User: What chemical problem does this site pose? The target is a helix-turn-helix transcriptional regulator from Mycobacteriales, possibly just one domain, and the binder is an antibody Fv.

Target sequence: MSPADEPKHALNATLATFGARLRARRIELGLSQEAAAVRCGVHSSYFARAERGQRSSRIETVMRLADGLDTTPGDLLNGLPFDT

Starting design: VH: EVQLVESGGGLVKPGGSLKLSCAASGFTVSKYHMSWVRQTPEKRLELVAHIVKNNGKTYYPDTVKGRFTISRDNAKNTLYLQMSSLKSEDTAMYYCTRESDTIPLMEYWGQGTTLTVSS VL: DIVMTQSHKFMSTSVGDRVSITCKASQDIDIYLAWYQQRPGQSPKLLIYSASIRHTGVPDRFTGSGSGTDFTFTISSVQAEDLAVYYCQQHHSVLWTFGGGTKLEIK

Predicted structure:
């Protein structure tokens, strides 16, 4: 038995915070993960994993996410924590 | 003021083709999510085509996939629905719709144009 | 496809009464359900989205509730102008689907 709902942890604090911003914006817009992924031009599994901090998005993908969520790359990226 | 005016409906025989137009004013068609929604004689509402703002990706339910094509012409600020291989079950009032400024649902609807598919 | 079912095609009521209209989804759609009103001769008008959030300008007498598969739309005190067909619509999928509608008749 391997239920798909087992919690998954973010890869790091940078991606956890980025994912939380995606989720907050999506909820603000009233979008399901599937509907948000469509707007962003990404696969729904990618969007869900990005929200959980499990994907390090490339610059072009950040731009797609910002456009699809009616926000800016700056709003998604500014002030993200970074572990040295 | 947002306005949507559909045209191009009419009587078509089964297997025929028809192109619907939706003249938009008060906004730029490429900047909004837009759809065609039909209402059958039985008053059922059915999405038949959707186009995503900016990137222009399109989506169709299986009932019309391969037969219907949504498109837009930014120079004319017009949304289109090209229909082919028409069937009697395609008989309906066809609405052009635009998403709300603030929520992900169709807020603006035209008055519709009627397609009748009959022998 | 996500099938939306409104079990009552018609409902009759009187001005001032409370009325509730139900909608069931064939699969879990979380809270992503909207309610539309269509008055005779008019196009549909959005009333409620995300199960319970009233669209701007919608009177307080219109409310929505539910999640998952079972949803309810309530008019707390029916007015004469509420004569219309009411549709639920899921917005969980980009290929959104509508219920069959419930016609509210007012004496």
């Amino acid at each position: 038995m391997s239920p798909a709902d087992e919690p998954k942890h973010a890869l790091n604090a940078t991606l956890a915070t980025f994912g939380a911003r995606l989720r907050a914006r999506r909820i603000e817009l009233g979008l399901s993960q599937e509907a948000a992924a469509v707007r962003c031009g990404v696969h729904s599994s990618y969007f869900a994993r990005a929200e959980r901090g499990q994907r390090s998005s490339r610059i072009e993908t950040v731009m797609r996410l910002a456009d699809g969520l009616d926000t800016t790359p700056g709003d998604l990226l500014n002030g993200l924590p970074f572990d040295t | 003021e947002v306005q949507l005016v559909e045209s191009g409906g009419g009587l078509v025989k089964p297997g025929g083709s028809l192109k619907l137009s939706c003249a938009a004013s008060g906004f730029t068609v490429s900047k909004y999510h837009m759809s065609w929604v039909r209402q059958t004689p039985e008053k059922r509402l059915e999405l038949v085509a959707h186009i995503v703002k900016n990137n222009g990706k399109t989506y169709y339910p299986d009932t019309v996939k391969g037969r219907f094509t949504i498109s837009r012409d930014n120079a004319k600020n017009t949304l289109y629905l090209q229909m082919s291989s028409l069937k009697s079950e395609d008989t309906a009032m066809y609405y052009c719709t635009r998403e709300s400024d603030t929520i992900p649902l169709m807020e603006y609807w035209g008055q519709g144009t009627t397609l009748t598919v009959s022998s | 496809d996500i099938v939306m079912t409104q079990s009552h095609k018609f409902m009759s009521t009187s001005v001032g009464d409370r009325v509730s209209i139900t909608c069931k989804a064939s699969q879990d759609i979380d809270i992503y359900l909207a309610w539309y009103q269509q008055r005779p001769g008019q196009s549909p008008k959005l009333l409620i989205y995300s199960a319970s959030i009233r669209h701007t300008g919608v009177p307080d007498r219109f409310t929505g509730s539910g999640s998952g598969t079972d949803f309810t739309f309530t008019i707390s005190s029916v007015q004469a102008e509420d004569l219309a067909v009411y549709y639920c619509q899921q917005h969980h999928s980009v290929l959104w689907t509508f219920g069959g509608g419930t016609k509210l008749e007012i004496k």

Expert: The binder must accommodate opposite charges and nonpolar groups on one surface. The target presents a positive Arg39, negative Glu34, Asp67 and Asp70, a hydrophobic Val38, and a loop running through Gly30, Leu31 and Ser32. All structures and changes in binding here are computed, not measured. Binder residues carry H: or L: for the heavy or light chain, target residues have no prefix, and numbering is sequential along each chain.

User: What does the first round's swap, L:Tyr32Phe in CDR-L1, do?

Expert: The tyrosine rests against Leu31 and Ser32 and hydrogen-bonds to the Leu31 backbone. The modelled interface is essentially unchanged, so the starting sequence remains the working design. Phenylalanine loses the bond but covers Gly30, Leu31 and Ser32, suggesting that the ring matters more than its hydroxyl.

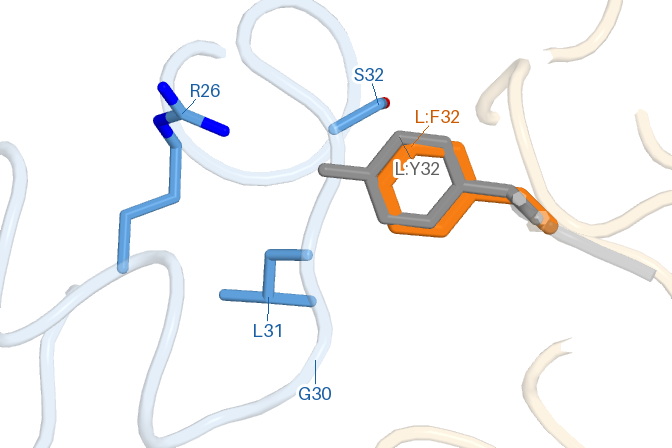
L:Tyr32Phe near Gly30, Leu31 and Ser32, with the old side chain gray, the new one orange and target residues blue. Dashes in these pictures mark polar contacts in a single prediction; some don't hold up in repeat predictions, and the text doesn't count them.

User: What about H:His33Arg in CDR-H1?

Expert: The histidine lies against Arg39 and hydrogen-bonds to it. The modelled interface deteriorates sharply. No reliable binding arrangement emerges, plausibly because the new arginine and Arg39 repel each other.

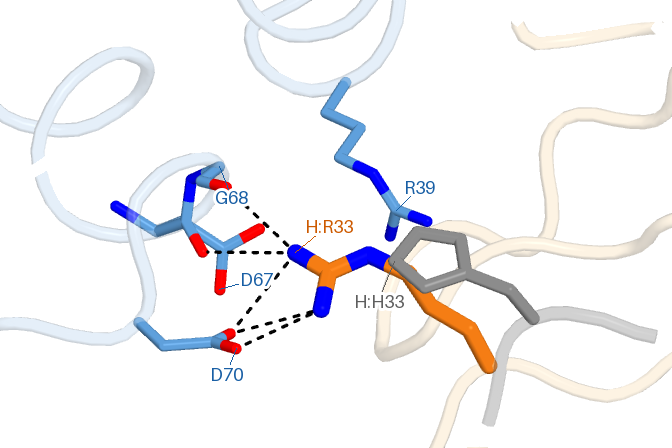
H:His33Arg with Arg39, Asp67 and Asp70.

User: And H:Lys57Ser in CDR-H2?

Expert: The lysine only grazes Gly41. The swap is expected to make little difference and is not kept. Serine makes no lasting target contact, so this position probably contributes little.

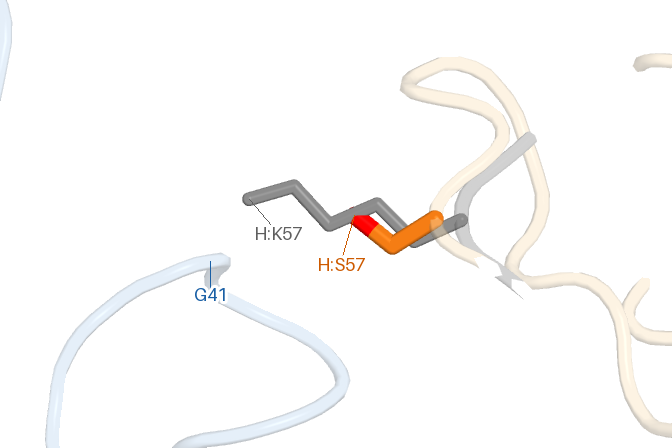
H:Lys57Ser beside Gly41.

User: How does H:Val52Leu/L:His91Asp fare?

Expert: The valine, in CDR-H2, brushes Val38 and Arg39, while the histidine, in CDR-L3, brushes Gly30 and Ser32. The pair is expected to hurt. Leucine settles against Val38, and aspartate skims Gly30, Ser32 and Ala35. Putting a charge beside these uncharged residues may be costly, but neither swap is isolated.

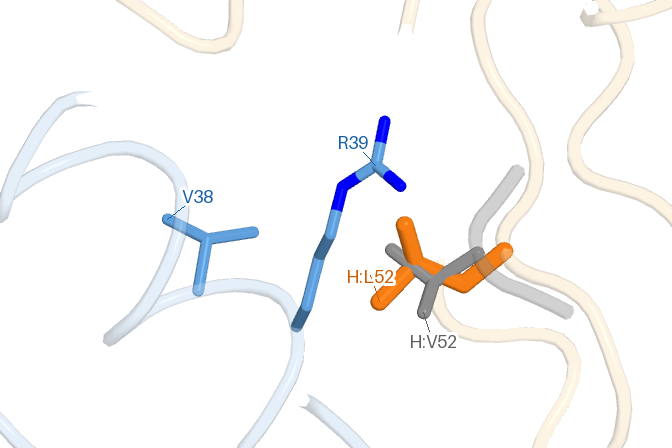
H:Val52Leu with Val38 and Arg39.

User: Suppose that aspartate has a different partner, in H:Asn54Arg/L:His91Asp?

Expert: The CDR-H2 asparagine hydrogen-bonds to Asp67, and L:His91 has only its faint loop contacts. The modelled interface deteriorates, even though arginine forms a salt bridge with Asp67. The aspartate again makes only glancing contacts, and appearing in both setbacks makes it a suspect.

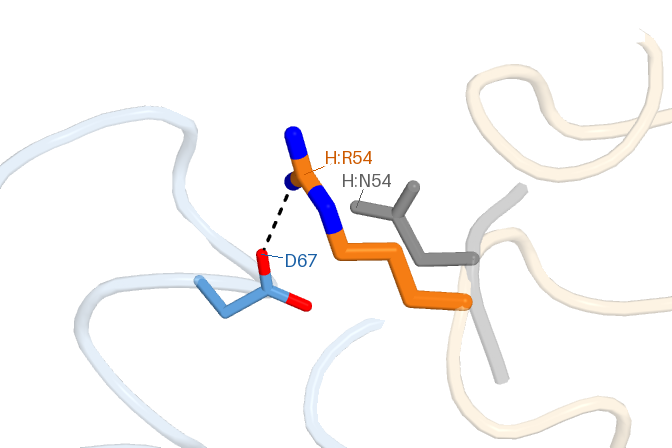
H:Asn54Arg beside Asp67.

User: What happens with H:Glu99Tyr/L:Tyr32Phe?

Expert: The glutamate, in CDR-H3, forms a salt bridge with Arg39, and the tyrosine lies along Leu31 and Ser32. This is expected to hurt badly, and the binder's placement becomes uncertain. Since L:Tyr32Phe alone is neutral, the likely cause is replacing Arg39's charge partner with a bulky, uncharged ring.

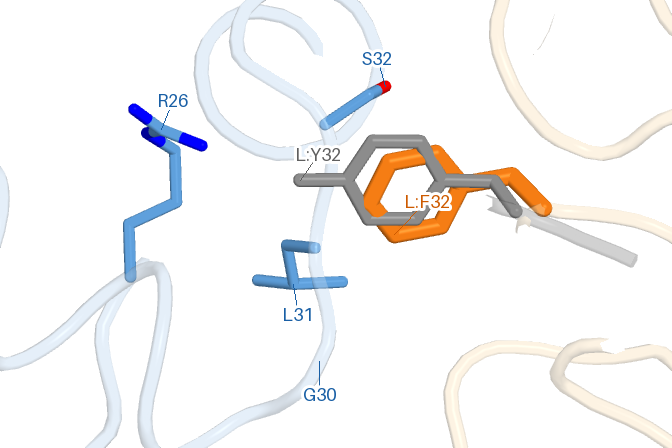
L:Tyr32Phe with Arg26, Gly30, Leu31 and Ser32.

User: And H:Asn54Gly/L:Ser93Ala?

Expert: The asparagine hydrogen-bonds to Asp67, and the CDR-L3 serine to Glu34. The modelled interface deteriorates severely, with no dependable fit. Neither replacement has a side chain that can hydrogen-bond, and glycine may also loosen its loop, though their separate effects are unknown.

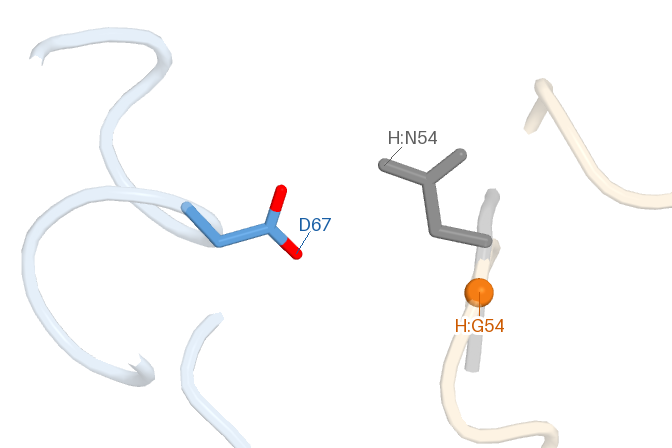
H:Asn54Gly beside Asp67.

User: What does H:Asn55His do in CDR-H2?

Expert: The asparagine makes only fleeting contact with Arg39. The modelled interface improves, and this becomes the working design. Histidine hydrogen-bonds to the Arg39 backbone, although H:Pro104 loses contact with Gly30. Backbone carbonyls at a helix end often lack partners, and the longer side chain probably reaches one.

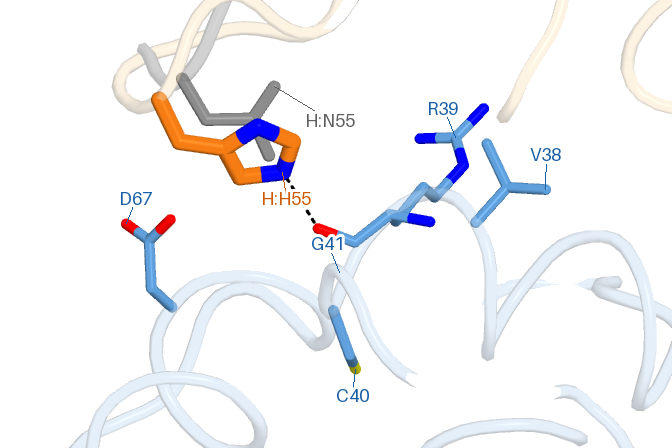
H:Asn55His with Val38, Arg39, Cys40 and Gly41.

User: How about H:Tyr59Phe, also in CDR-H2?

Expert: The tyrosine leans on Val38. Removing its hydroxyl is expected to hurt. Phenylalanine leans on Val38 too, so the contacts do not explain the loss.

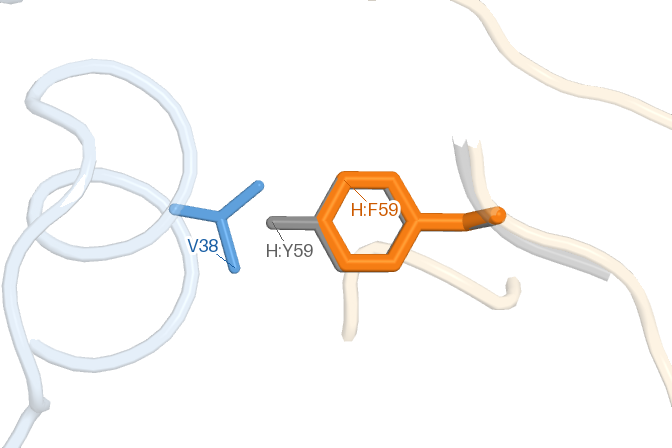
H:Tyr59Phe beside Val38.

User: What comes of H:His33Glu/L:His91Tyr?

Expert: H:His33 contacts and hydrogen-bonds to Arg39, while L:His91 grazes Gly30 and Ala35. The pair is expected to help, and both swaps join the working design. Glutamate lies against Arg39 without a salt bridge, tyrosine lightly meets Gly30, Ser32 and Ala35, and H:Lys53 now sits close to the like-charged Arg39. An extra negative charge plausibly suits this positive neighborhood, consistent with arginine's poor showing at H:33, but the tyrosine could also be responsible.

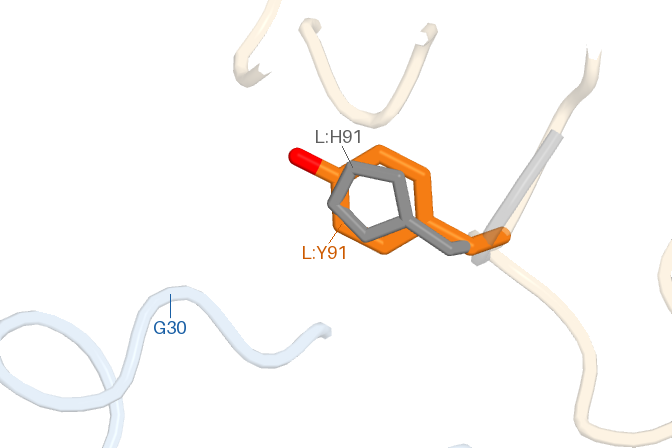
L:His91Tyr beside Gly30.

User: And L:Tyr91Phe/L:His92Val, both in CDR-L3?

Expert: The tyrosine has those light contacts. L:His92 rests on Ser32, hydrogen-bonds to it through its own backbone, and also bonds to Glu34. The modelled interface deteriorates greatly, leaving the arrangement unresolved. Valine cannot offer a side-chain hydrogen bond and its branching may disturb the loop, though the missing tyrosine hydroxyl could contribute.

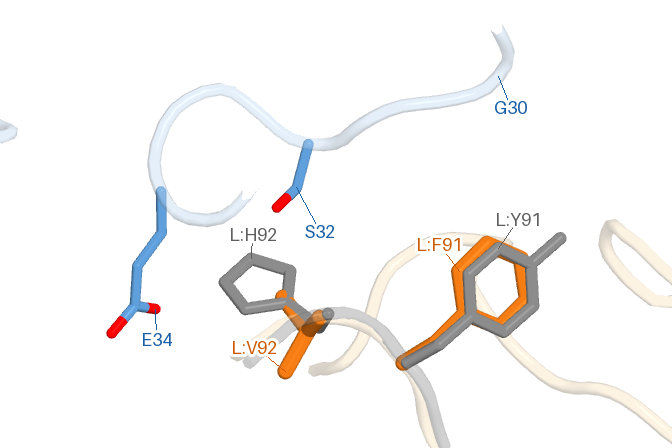
L:Tyr91Phe/L:His92Val laid onto the earlier design's pose, with Gly30, Ser32 and Glu34.

User: What about H:Glu33Gln/H:Pro104Arg?

Expert: The glutamate lies against Arg39, and the CDR-H3 proline against Gly30 and Leu31. A large deterioration of the modelled interface follows. Glutamine keeps the Arg39 contact. The new arginine touches Leu29, Leu31 and Arg39 and forms a salt bridge with Asp70, while H:Lys53 gains one with Asp67. However, that arginine also approaches the positive Arg25 and Arg39 just as a negative charge is removed, so repulsion may outweigh the gains.

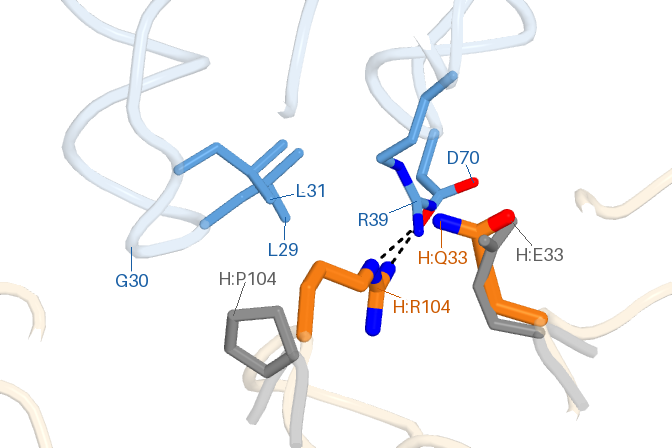
H:Glu33Gln/H:Pro104Arg with Leu29, Leu31, Arg39 and Asp70.

User: How does H:His55Arg/H:Ser100Pro turn out?

Expert: The histidine now hydrogen-bonds to the backbones of Val38 and Arg39 and touches Gly41. The CDR-H3 serine has no persistent target contact. The pair is expected to hurt greatly, and no trustworthy complex emerges. Arginine may fit the helix end poorly, or proline may distort the loop right beside H:Glu99.

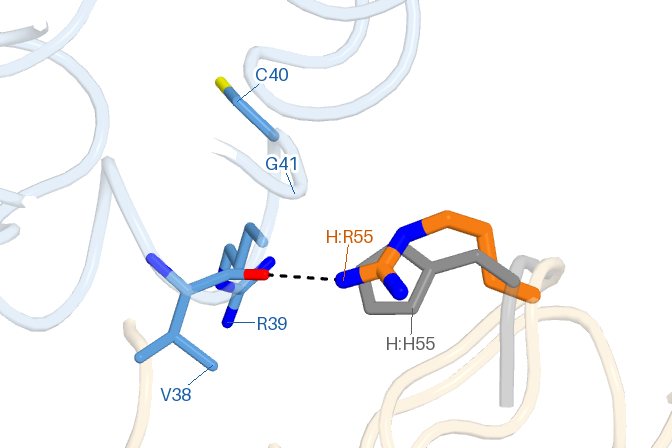
H:His55Arg with Val38, Arg39, Cys40 and Gly41.

User: And H:Val52Leu/H:Pro104Asp?

Expert: The valine skims Val38 and Arg39, and the proline covers Gly30 and Leu31. The modelled interface deteriorates drastically, and the binder finds no clear position. Aspartate may suit that nonpolar surface poorly and lacks proline's rigidity, but H:Val52Leu also features in an earlier setback.

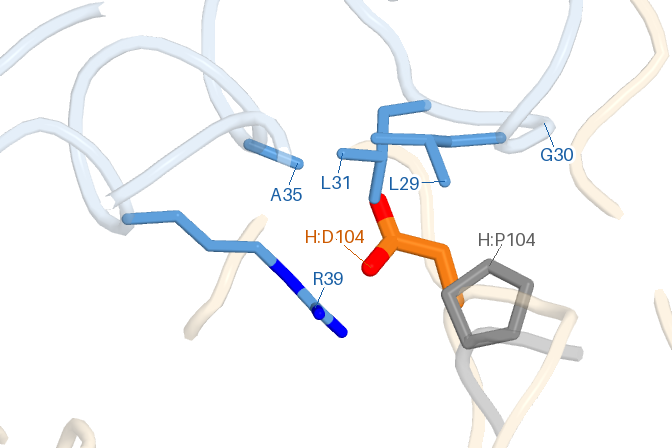
H:Pro104Asp laid onto the earlier design's pose, with Leu29, Gly30, Leu31 and Arg39.

User: What does H:Glu99Lys/L:Tyr32Leu do?

Expert: The glutamate pairs with Arg39, while the tyrosine spans Gly30 to Ser32 and bonds to the Leu31 backbone. Together the swaps are expected to hurt severely. No convincing fit appears. Lysine probably turns attraction to Arg39 into repulsion, and leucine lacks a flat ring to cover the loop.

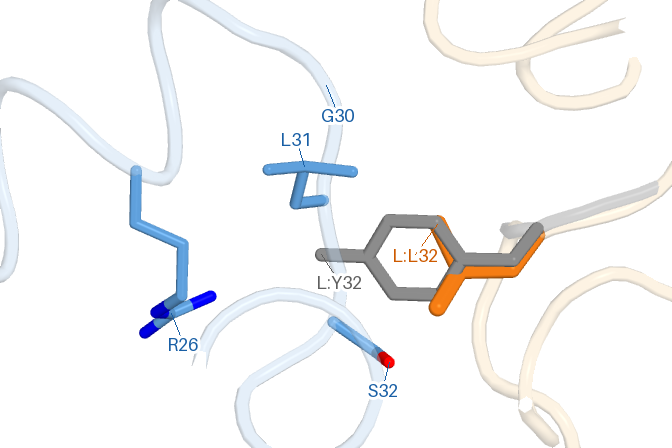
L:Tyr32Leu laid onto the earlier design's pose, with Gly30, Leu31 and Ser32.

User: What about H:Pro104Ser/L:Tyr32Met?

Expert: Both original residues lie against Gly30 and Leu31, and the tyrosine also reaches Ser32. The modelled interface deteriorates steeply. Serine touches Leu31 and hydrogen-bonds to Arg39 and, backbone to backbone, to Leu29, while methionine touches only Ser32. L:Asp30 gains a salt bridge with Arg23, but H:Asn54 loses its bond to Asp67 and H:His55 its bond to Arg39. The binder appears to shift, suggesting that one or both original rings hold it in register.

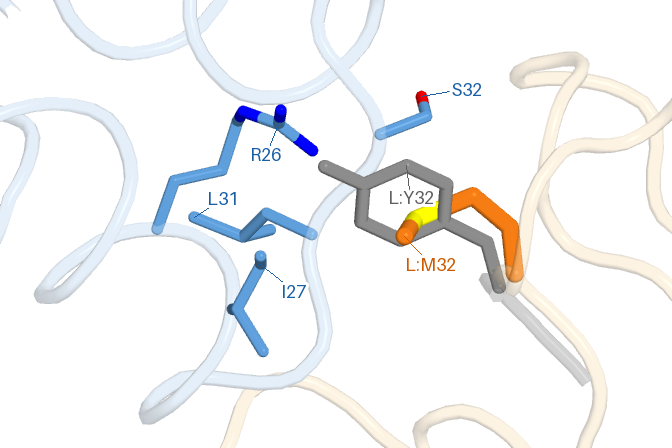
L:Tyr32Met with the old binder laid onto the new pose, showing Arg26, Leu31 and Ser32.

User: How does H:Tyr59Leu/L:Trp96Tyr fare?

Expert: The tyrosine leans on Val38, and the CDR-L3 tryptophan has no consistent target contact. The modelled interface improves, and the working design takes both swaps. Leucine keeps the Val38 contact, L:Tyr96 stays off the target, and L:Val94 gains contact with Ala35. Smaller side chains may let the surfaces settle closer, though neither swap can be credited alone. With phenylalanine faring poorly at H:59, hydrophobicity alone seems insufficient there.

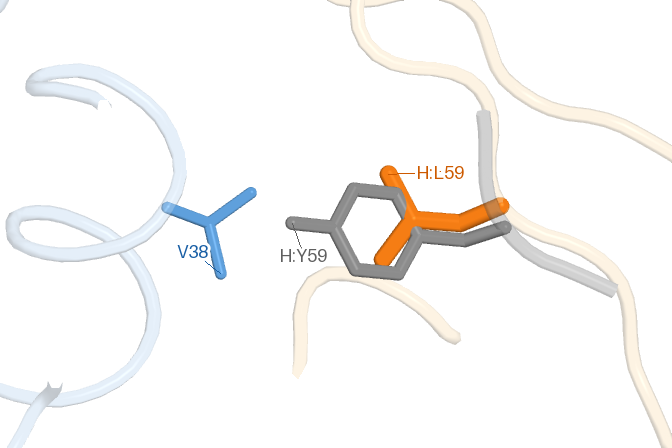
H:Tyr59Leu beside Val38.

User: And L:Tyr91Phe/L:Ser93His?

Expert: The tyrosine grazes Gly30, Ser32 and Ala35, and the serine now only brushes Glu34. The pair is expected to hurt. Phenylalanine skims Gly30 and Ala35, the new histidine hardly reaches Glu34, and neighboring L:His92 loses its hydrogen bond to Glu34. That lost bond may explain the decline, but either swap could cause it.

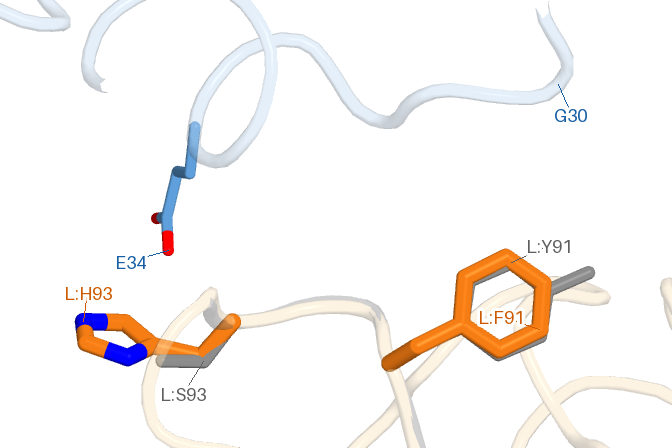
L:Tyr91Phe/L:Ser93His with Gly30 and Glu34.

User: Which design comes out best overall?

Expert: The one carrying H:His33Glu/H:Asn55His/H:Tyr59Leu/L:His91Tyr/L:Trp96Tyr. Its modelled interface is confidently placed and greatly improved over the start, though whether it really binds is unknown.

Final design: VH: EVQLVESGGGLVKPGGSLKLSCAASGFTVSKYEMSWVRQTPEKRLELVAHIVKNHGKTLYPDTVKGRFTISRDNAKNTLYLQMSSLKSEDTAMYYCTRESDTIPLMEYWGQGTTLTVSS VL: DIVMTQSHKFMSTSVGDRVSITCKASQDIDIYLAWYQQRPGQSPKLLIYSASIRHTGVPDRFTGSGSGTDFTFTISSVQAEDLAVYYCQQYHSVLYTFGGGTKLEIK

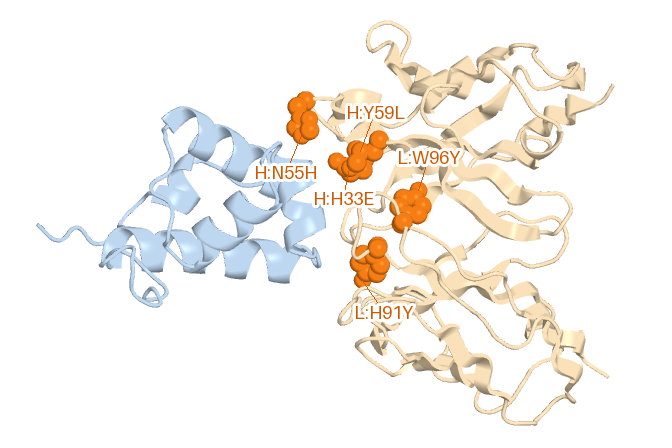
The whole final complex, with the target pale blue, the binder pale orange and side chains that differ from the start as orange spheres.

User: So what does this target want from a binder?

Expert: The predictions favor an acidic setting for Arg39, with H:Glu99 forming the salt bridge and H:Glu33 alongside. Nearby they favor H:His55 bonding to the backbone at the helix end, with H:Asn54 meeting Asp67 and H:Lys53 pairing with Asp70.

The loop from Gly30 to Ser32 appears to suit rings: proline at H:104 and an aromatic at L:32, whose hydroxyl seems optional. L:His92 supplies hydrogen bonds to Ser32 and Glu34, while compact hydrophobic side chains, H:Leu59 and L:Val94, cover Val38, the latter also reaching Ala35. The tyrosines at L:91 and L:96 belong to favored pairs, but their own contributions are unresolved.

The predictions disfavor positive charge at H:33 or H:104, losing the acid at H:99, and phenylalanine at H:59. More tentatively, since these come only from paired swaps, avoid aspartate or phenylalanine at L:91, leucine at H:52, and any replacement of H:Pro104. A new salt bridge is no assurance of a better modelled interface, so judge it together with the surrounding charges and the contacts given up.